Nanobody mutants against uroporphyrin-III c-methyltransferase

The target is uroporphyrin-III c-methyltransferase from Alphaproteobacteria, possibly a single domain of it: MHSPISIGRVYEPSSPDDGLRVLVDRLWPRGLSKNEAAVDLWPKDITPSSELRKLYHSGSMSWDDFYKAYQRELNAADDALQAFEQTVSGRCLRLLTAAKNLERNHAVVLREVLLRRARG

The starting nanobody, numbered sequentially like the target, is: QVQLVESGGGLVQAGGSLRLSCVVSGSVSSLYLAGWYRQAPGKQRELVAAIGSRGRIEYVDSVKGRFTISKDNAKKTVYLQMNSLKPEDTADYFCNLILSPTSLAAVWGQGTQVTVSS

Backbone model:
Amino acid sequence: MHSPISIGRVYEPSSPDDGLRVLVDRLWPRGLSKNEAAVDLWPKDITPSSELRKLYHSGSMSWDDFYKAYQRELNAADDALQAFEQTVSGRCLRLLTAAKNLERNHAVVLREVLLRRARG
Amino acid sequence: QVQLVESGGGLVQAGGSLRLSCVVSGSVSSLYLAGWYRQAPGKQRELVAAIGSRGRIEYVDSVKGRFTISKDNAKKTVYLQMNSLKPEDTADYFCNLILSPTSLAAVWGQGTQVTVSS
Repeated sequence: MHSPISIGRVYEPSSPDDGLRVLVDRLWPRGLSKNEAAVDLWPKDITPSSELRKLYHSGSMSWDDFYKAYQRELNAADDALQAFEQTVSGRCLRLLTAAKNLERNHAVVLREVLLRRARG
Repeated sequence: QVQLVESGGGLVQAGGSLRLSCVVSGSVSSLYLAGWYRQAPGKQRELVAAIGSRGRIEYVDSVKGRFTISKDNAKKTVYLQMNSLKPEDTADYFCNLILSPTSLAAVWGQGTQVTVSS
């Protein structure tokens, strides 16, 4: 019933099968033009706050603590999430990030939140 | 303020054709991401077709080969050409427009009804 959500690096080439290409980093990827990135949406309001991003990247925060903190930010951002969900309704999504670790990054957390919200 | 007005709906026999138009008015610099959605009674609104700023087009599988989306930036109009219509295409059809990559709120039209009789 719900549309697929995939995750990829913004530096990877786009594919016709990507659906909507959604940049989920707060900062634009270094070294990429808008044309090269082929990003359709850049919803900054549902990316991790600058404060949270800095804490995690500085090593001051574990992955588990980051995961929980970002979930709390998303839970408090219901209006932004609803607007995003209405905008992308019915569309396949590819969440894009400059992060190198595709197993442990904020896009994984966002994907889980979006899928959970779509179920119920 | 931006407004979208759909037209071209109506009653048509199965196998027939209709062309829907979505005219965009107000302060709009471009048709960034535009789409047609449909909603049958008691069902969720579903994507039918979408067209992006770089011309990438997406269709739901059930309409591929039958429907064609296009846009005319000069006329600020989005079209949906619907051929080989089936009773299951019966729905209220809505266009939407996303104005920029950072705009999370799509603008929606009020809809136009398409009824396909057997």

All structures here are computed, and every gain or loss in binding is a prediction drawn from them rather than a measurement.

Glu58→Asn + Pro101→Lys leaves predicted binding about level. In CDR2, Asn58 gives up the glutamate's salt bridge to target Arg91. In CDR3, Lys101 keeps the backbone hydrogen bond to target Trp42, lies against Val39 and Leu41, and bonds to the Val39 backbone. These effects may cancel, and the starting design remains the parent sequence.

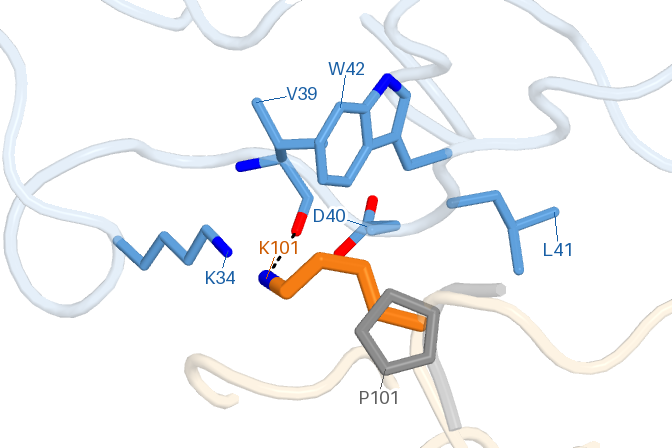
Pro101→Lys near target Val39, Leu41 and Trp42, with the old side chain gray, the new one orange and target residues blue. Throughout, dashed lines are the polar contacts of just the one model drawn; a bond that most other predictions lack is treated as absent in the text.

Ala50→Leu + Arg56→Asn + Glu58→Lys brings a large predicted loss. This CDR2 mutant cannot be placed reliably on the target. Lys58 would put a positive charge where glutamate paired with target Arg91, and Leu50 adds bulk near the same arginine. Either could contribute.

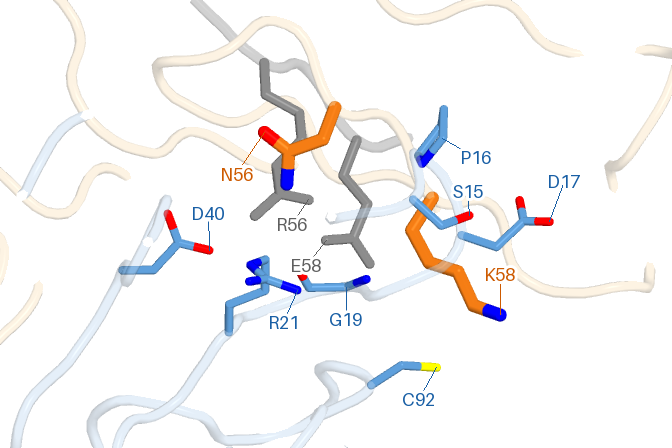
Arg56→Asn and Glu58→Lys with target Pro16, Gly19, Arg21 and Asp40.

Thr102→Ala + Leu104→Ile is a predicted loss. In CDR3, Ala102 only grazes target Trp42, where threonine rested. Ile104 still meets target Pro43 and Ala83 but no longer reaches Phe84. Thinner nonpolar contact is a plausible cause, though the mutations cannot be separated.

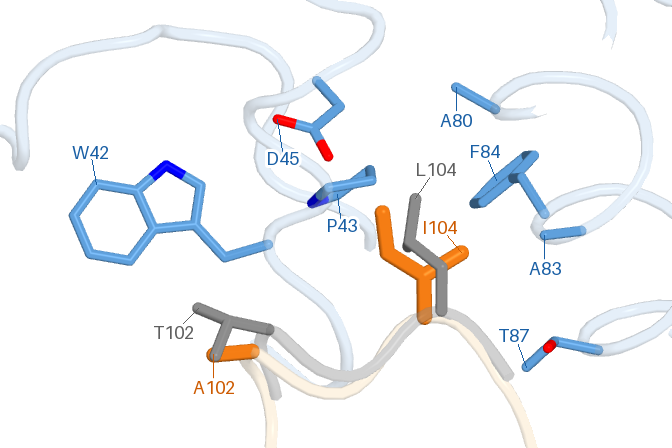
Leu104→Ile and Thr102→Ala with target Trp42, Pro43, Ala83 and Phe84.

Ala106→Asn makes no appreciable predicted difference. The CDR3 alanine only brushes target Thr87, and asparagine is just as loosely engaged with Gln86 and Thr87, suggesting a peripheral position. The parent sequence stands.

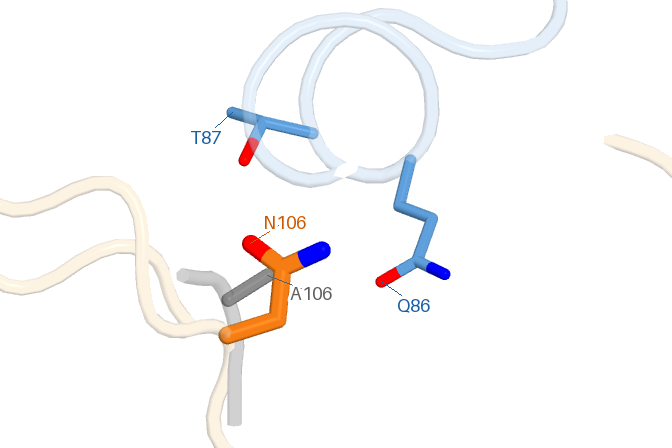
Ala106→Asn beside target Gln86 and Thr87.

With Leu33→Ile + Ser100→Gly, the prediction holds steady. Ile33 in CDR1 keeps leucine's contact with target Leu41 but drops the one with Asp40, which binder Ser53 now hydrogen-bonds. CDR3 position 100 skims target Leu41 either way. Both mutations appear tolerated, but neither is kept.

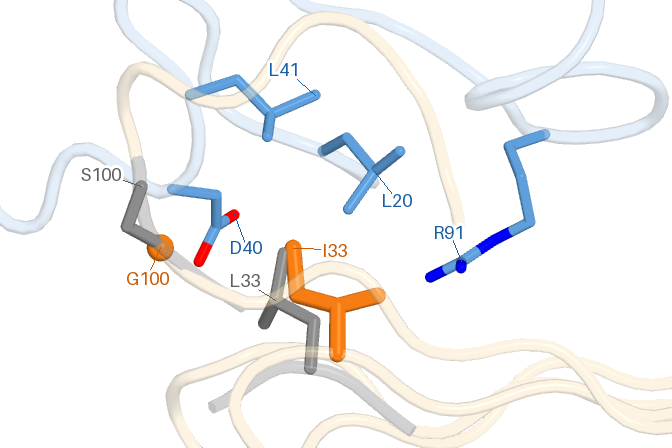
Leu33→Ile and Ser100→Gly near target Asp40 and Leu41.

Arg56→Asn alone is predicted to be neutral. The arginine has only glancing contact with target Pro16, Gly19 and Arg21, while asparagine hydrogen-bonds to Asp40 without evident benefit. The earlier CDR2 triple mutant's loss therefore probably involves position 50 or 58.

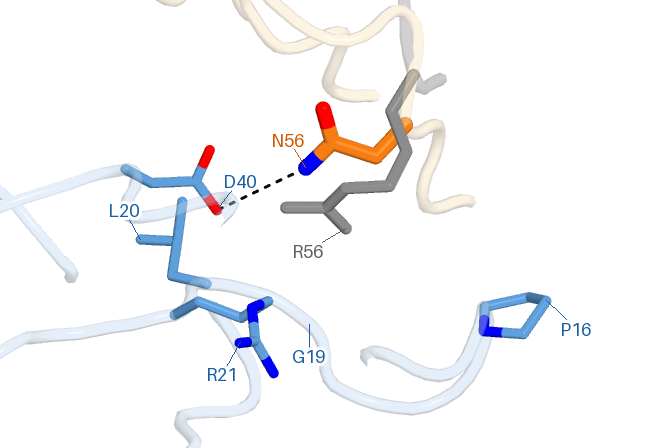
Arg56→Asn with target Pro16, Gly19, Arg21 and Asp40.

Arg54→Tyr + Pro101→Arg yields a predicted gain. Tyr54 in CDR2 gives up a salt bridge to target Asp40, stays against Ala38, and shifts its backbone hydrogen bond from Ala38 to Lys34. Arg101 retains the Trp42 backbone bond, adds one to the Val39 backbone, and lies along target Val39, Leu41 and Trp42. Its long side chain, greasy in the stem and polar at the tip, may suit this surface despite the like charge of nearby target Lys34. The pair shares the credit, and this mutant becomes the parent sequence.

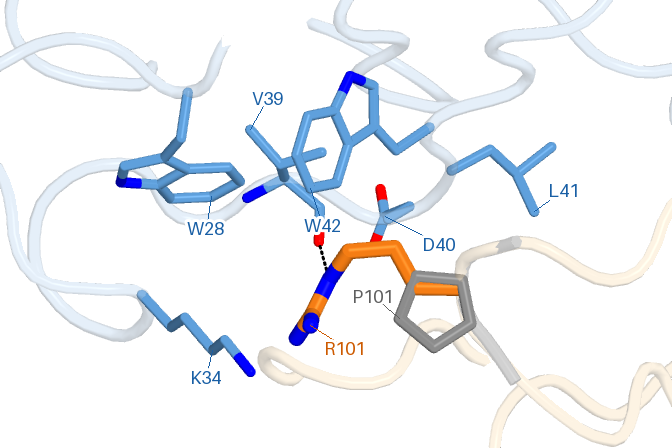
Pro101→Arg with target Lys34, Val39, Leu41 and Trp42.

For Leu33→Phe + Tyr54→Arg + Thr102→Val, the result is a large predicted loss, with no dependable binding arrangement. The parent's Leu33 nestles against target Leu20, Asp40 and Leu41, where a rigid ring may not fit. The mutant also removes the tyrosine that bonds to target Lys34 and the threonine beside Trp42, so the cause is unresolved.

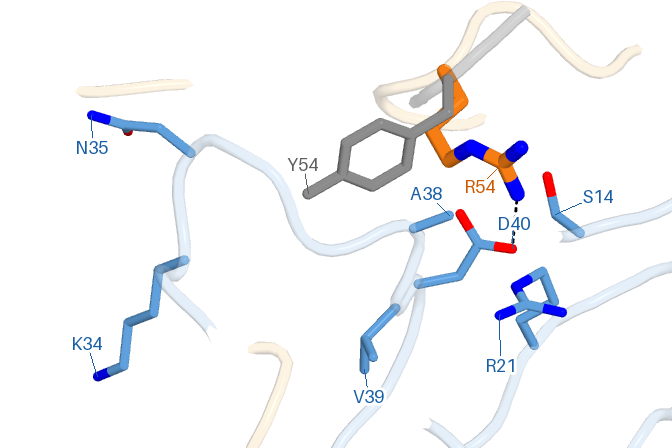
Tyr54→Arg near target Lys34, Ala38 and Asp40.

Leu33→Phe + Leu104→Phe gives a large predicted loss. Again the nanobody finds no convincing placement. Leu104 normally fits among target Pro43, Ala83 and Phe84, so both mutations enlarge a well-seated leucine. Crowding is a reasonable guess, with Phe33 common to this mutant and the previous one.

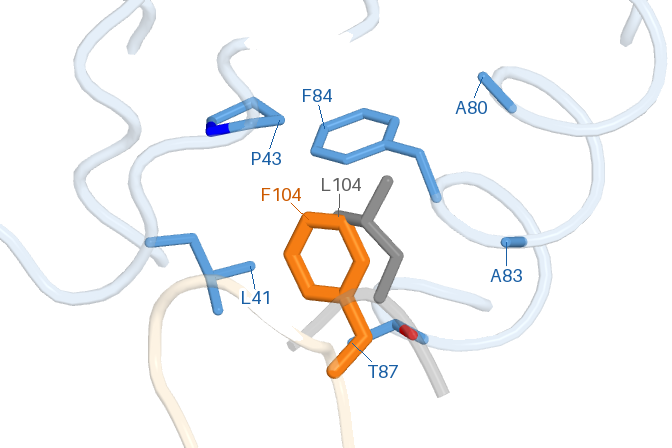
Leu104→Phe with target Pro43, Ala83, Phe84 and Thr87.

Ser53→Met + Tyr54→Phe + Arg56→Leu produces a large predicted loss. Met53 drops serine's hydrogen bond to target Asp40. Phe54 touches target Ala38 and Val39 but lacks the hydroxyl for bonding to Lys34. Leu56 disengages, whereas Arg56 in this parent sequence forms a salt bridge with Asp40 and bonds to the Gly19 and Ala38 backbones. Stripping so many polar groups from CDR2 probably leaves the target's carboxylate and backbone short of partners.

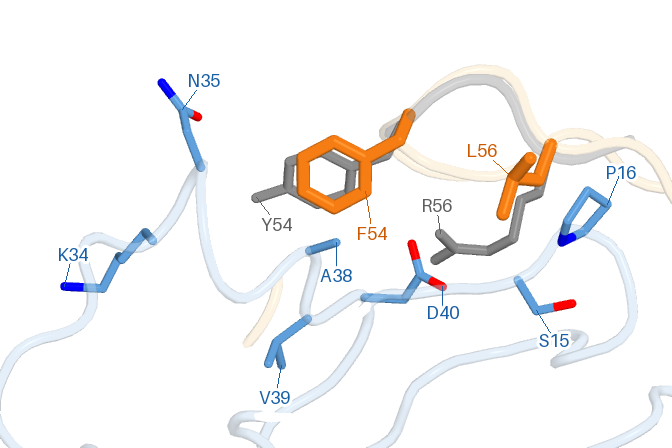
Arg56→Leu and Tyr54→Phe with target Pro16, Lys34, Ala38 and Asp40.

Ala50→Val + Arg101→Lys comes out as a large predicted loss. Val50 meets target Arg91 as alanine does. Lys101 holds on to target Trp42 but loses Val39 and Leu41, and binder Tyr37 and Arg56 lose bonds to the Ser89 and Ala38 backbones. Lysine did reach Val39 and Leu41 in the first mutant, so the bulkier Val50 may be partly responsible.

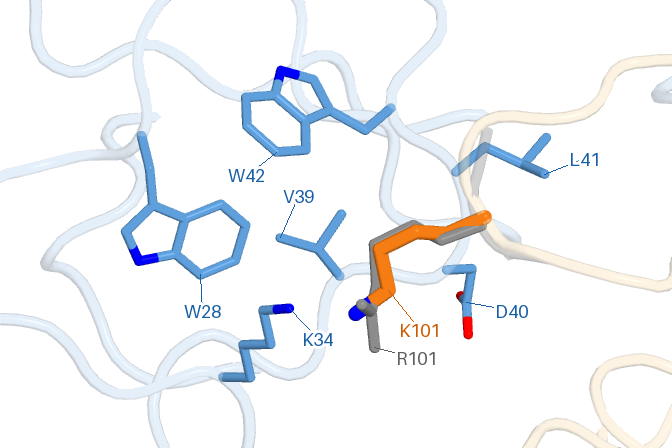
Arg101→Lys with target Val39, Leu41 and Trp42.

Ser53→Thr delivers a predicted gain. The contacts do not explain it: serine hydrogen-bonds to target Asp40, while threonine has no consistent partner. Its added methyl might help shape CDR2, but that is conjecture. Thr53 joins the parent sequence.

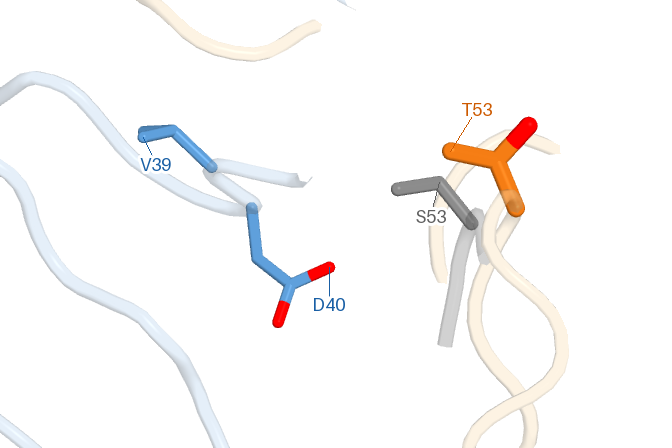
Ser53→Thr beside target Val39 and Asp40.

Thr102→Val results in a large predicted loss. Valine is nearly the same shape and still rests against target Trp42, yet binder Tyr32 loses its hold on target Val39 and Asp40, including the hydrogen bonds to their backbones. The threonine hydroxyl may help organize the binding loops, which would also fit the losses in the earlier mutants carrying Ala102 or Val102.

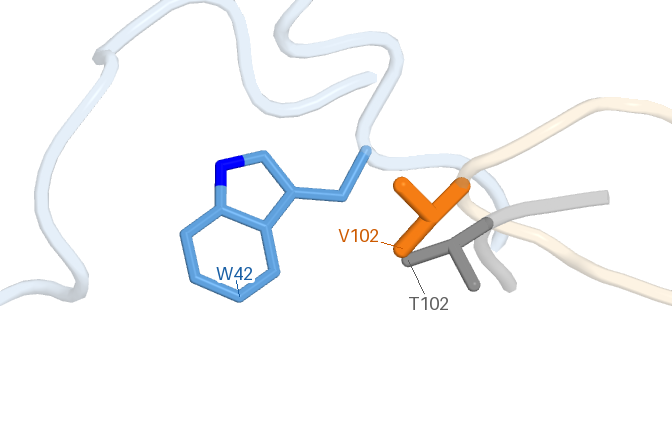
Thr102→Val against target Trp42.

A predicted loss follows from Leu33→Ile + Tyr54→Asn + Glu58→Pro. Ile33 trades target Leu41 for Leu20, and the short Asn54 hardly reaches Ala38, which tyrosine covers. Pro58 abandons both the salt bridge to target Arg91 and a hydrogen bond to the Cys92 backbone. Since Ile33 was tolerated earlier, the CDR2 mutations are the likelier cause.

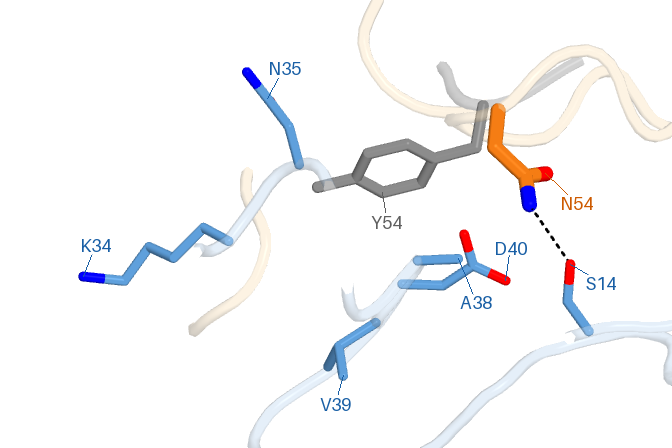
Tyr54→Asn near target Ser14 and Ala38.

Gly52→Leu + Tyr54→Arg + Ile57→Leu scores a large predicted gain. Leu52 leans against target Asp40, where glycine made no lasting contact. Arg54 extends beyond Ala38 to target Glu36 and Ala37 and bonds to the Glu36 backbone, while position 57 stays out of contact. Binder Thr53 now bonds to Asp40 through its backbone, and framework Tyr37 engages target Arg91, although Tyr32 loses some contact. CDR2 seems to seat more closely, but no single mutation can be credited. All three enter the parent sequence.

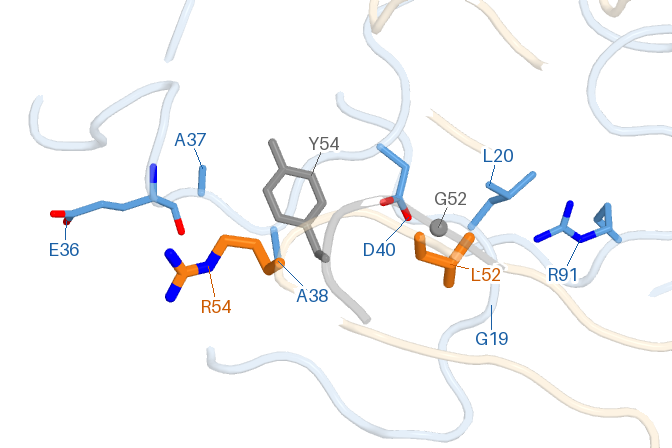
Tyr54→Arg and Gly52→Leu with target Glu36, Ala37, Ala38 and Asp40.

Thr53→Ser has essentially no predicted effect. Serine reproduces threonine's hydrogen bonds and close contact with target Asp40. Binder Leu52 slips off that residue as Tyr32 returns to it. The methyl seems dispensable in this setting, and the parent sequence keeps Thr53.

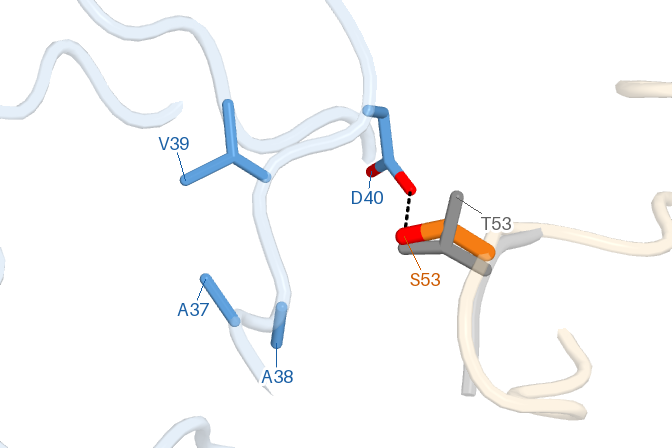
Thr53→Ser beside target Val39 and Asp40.

After Arg54→Val, predicted binding is about the same. Valine loses the bond to the target's Glu36 backbone but sits against Asn35 and Ala38. Arginine's charge and reach thus look unnecessary here, hinting that the preceding gain owes more to position 52 or 57. Arg54 stays.

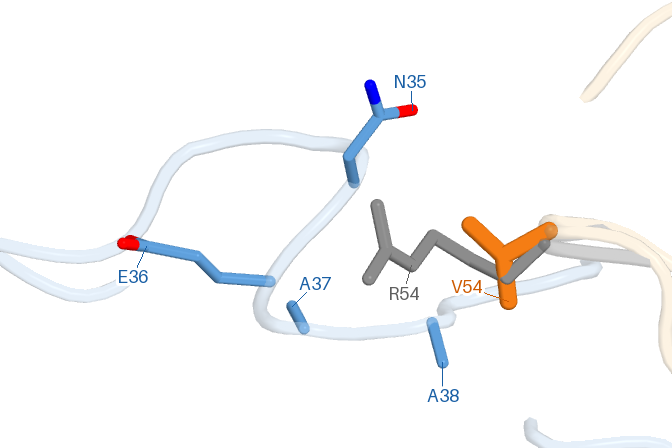
Arg54→Val with target Asn35, Glu36, Ala37 and Ala38.

The best design overall carries Gly52→Leu + Ser53→Thr + Ile57→Leu + Pro101→Arg, with position 54 back at its original arginine. It is a large predicted gain over the start and has a confidently modelled interface: QVQLVESGGGLVQAGGSLRLSCVVSGSVSSLYLAGWYRQAPGKQRELVAAILTRGRLEYVDSVKGRFTISKDNAKKTVYLQMNSLKPEDTADYFCNLILSRTSLAAVWGQGTQVTVSS

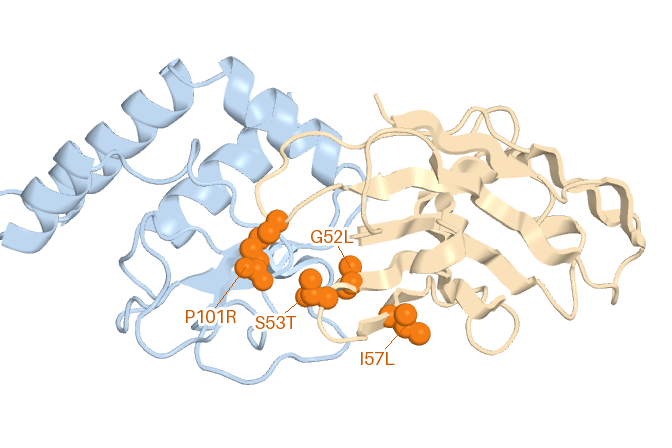
The whole final complex, with the target pale blue, the nanobody pale orange and side chains that differ from the start as orange spheres.

The predictions favor a binder that surrounds target Asp40 with both polar partners and aliphatic contact. Binder Tyr32 bonds to its backbone, a small hydroxyl residue at 53 hydrogen-bonds to it, Arg56 supplies a salt bridge, and Leu33 and Leu52 sit alongside. Target Arg91 is met by Glu58 and framework Tyr37 and Leu47. In CDR3, the favored arrangement has Arg101 along target Trp28, Leu41 and Trp42, threonine at 102, and Leu104 among target Pro43, Ala83 and Phe84, with backbone bonds to Trp42 and Thr87. There is latitude at 54, where arginine and valine fare alike, and at 106.

The clearest thing to avoid is valine in place of Thr102. On evidence from combined mutations only, the predictions also disfavor phenylalanine at 33 or 104, larger residues at 50, lysine or proline at 58, and nonpolar replacements at 53, 54 and 56 together.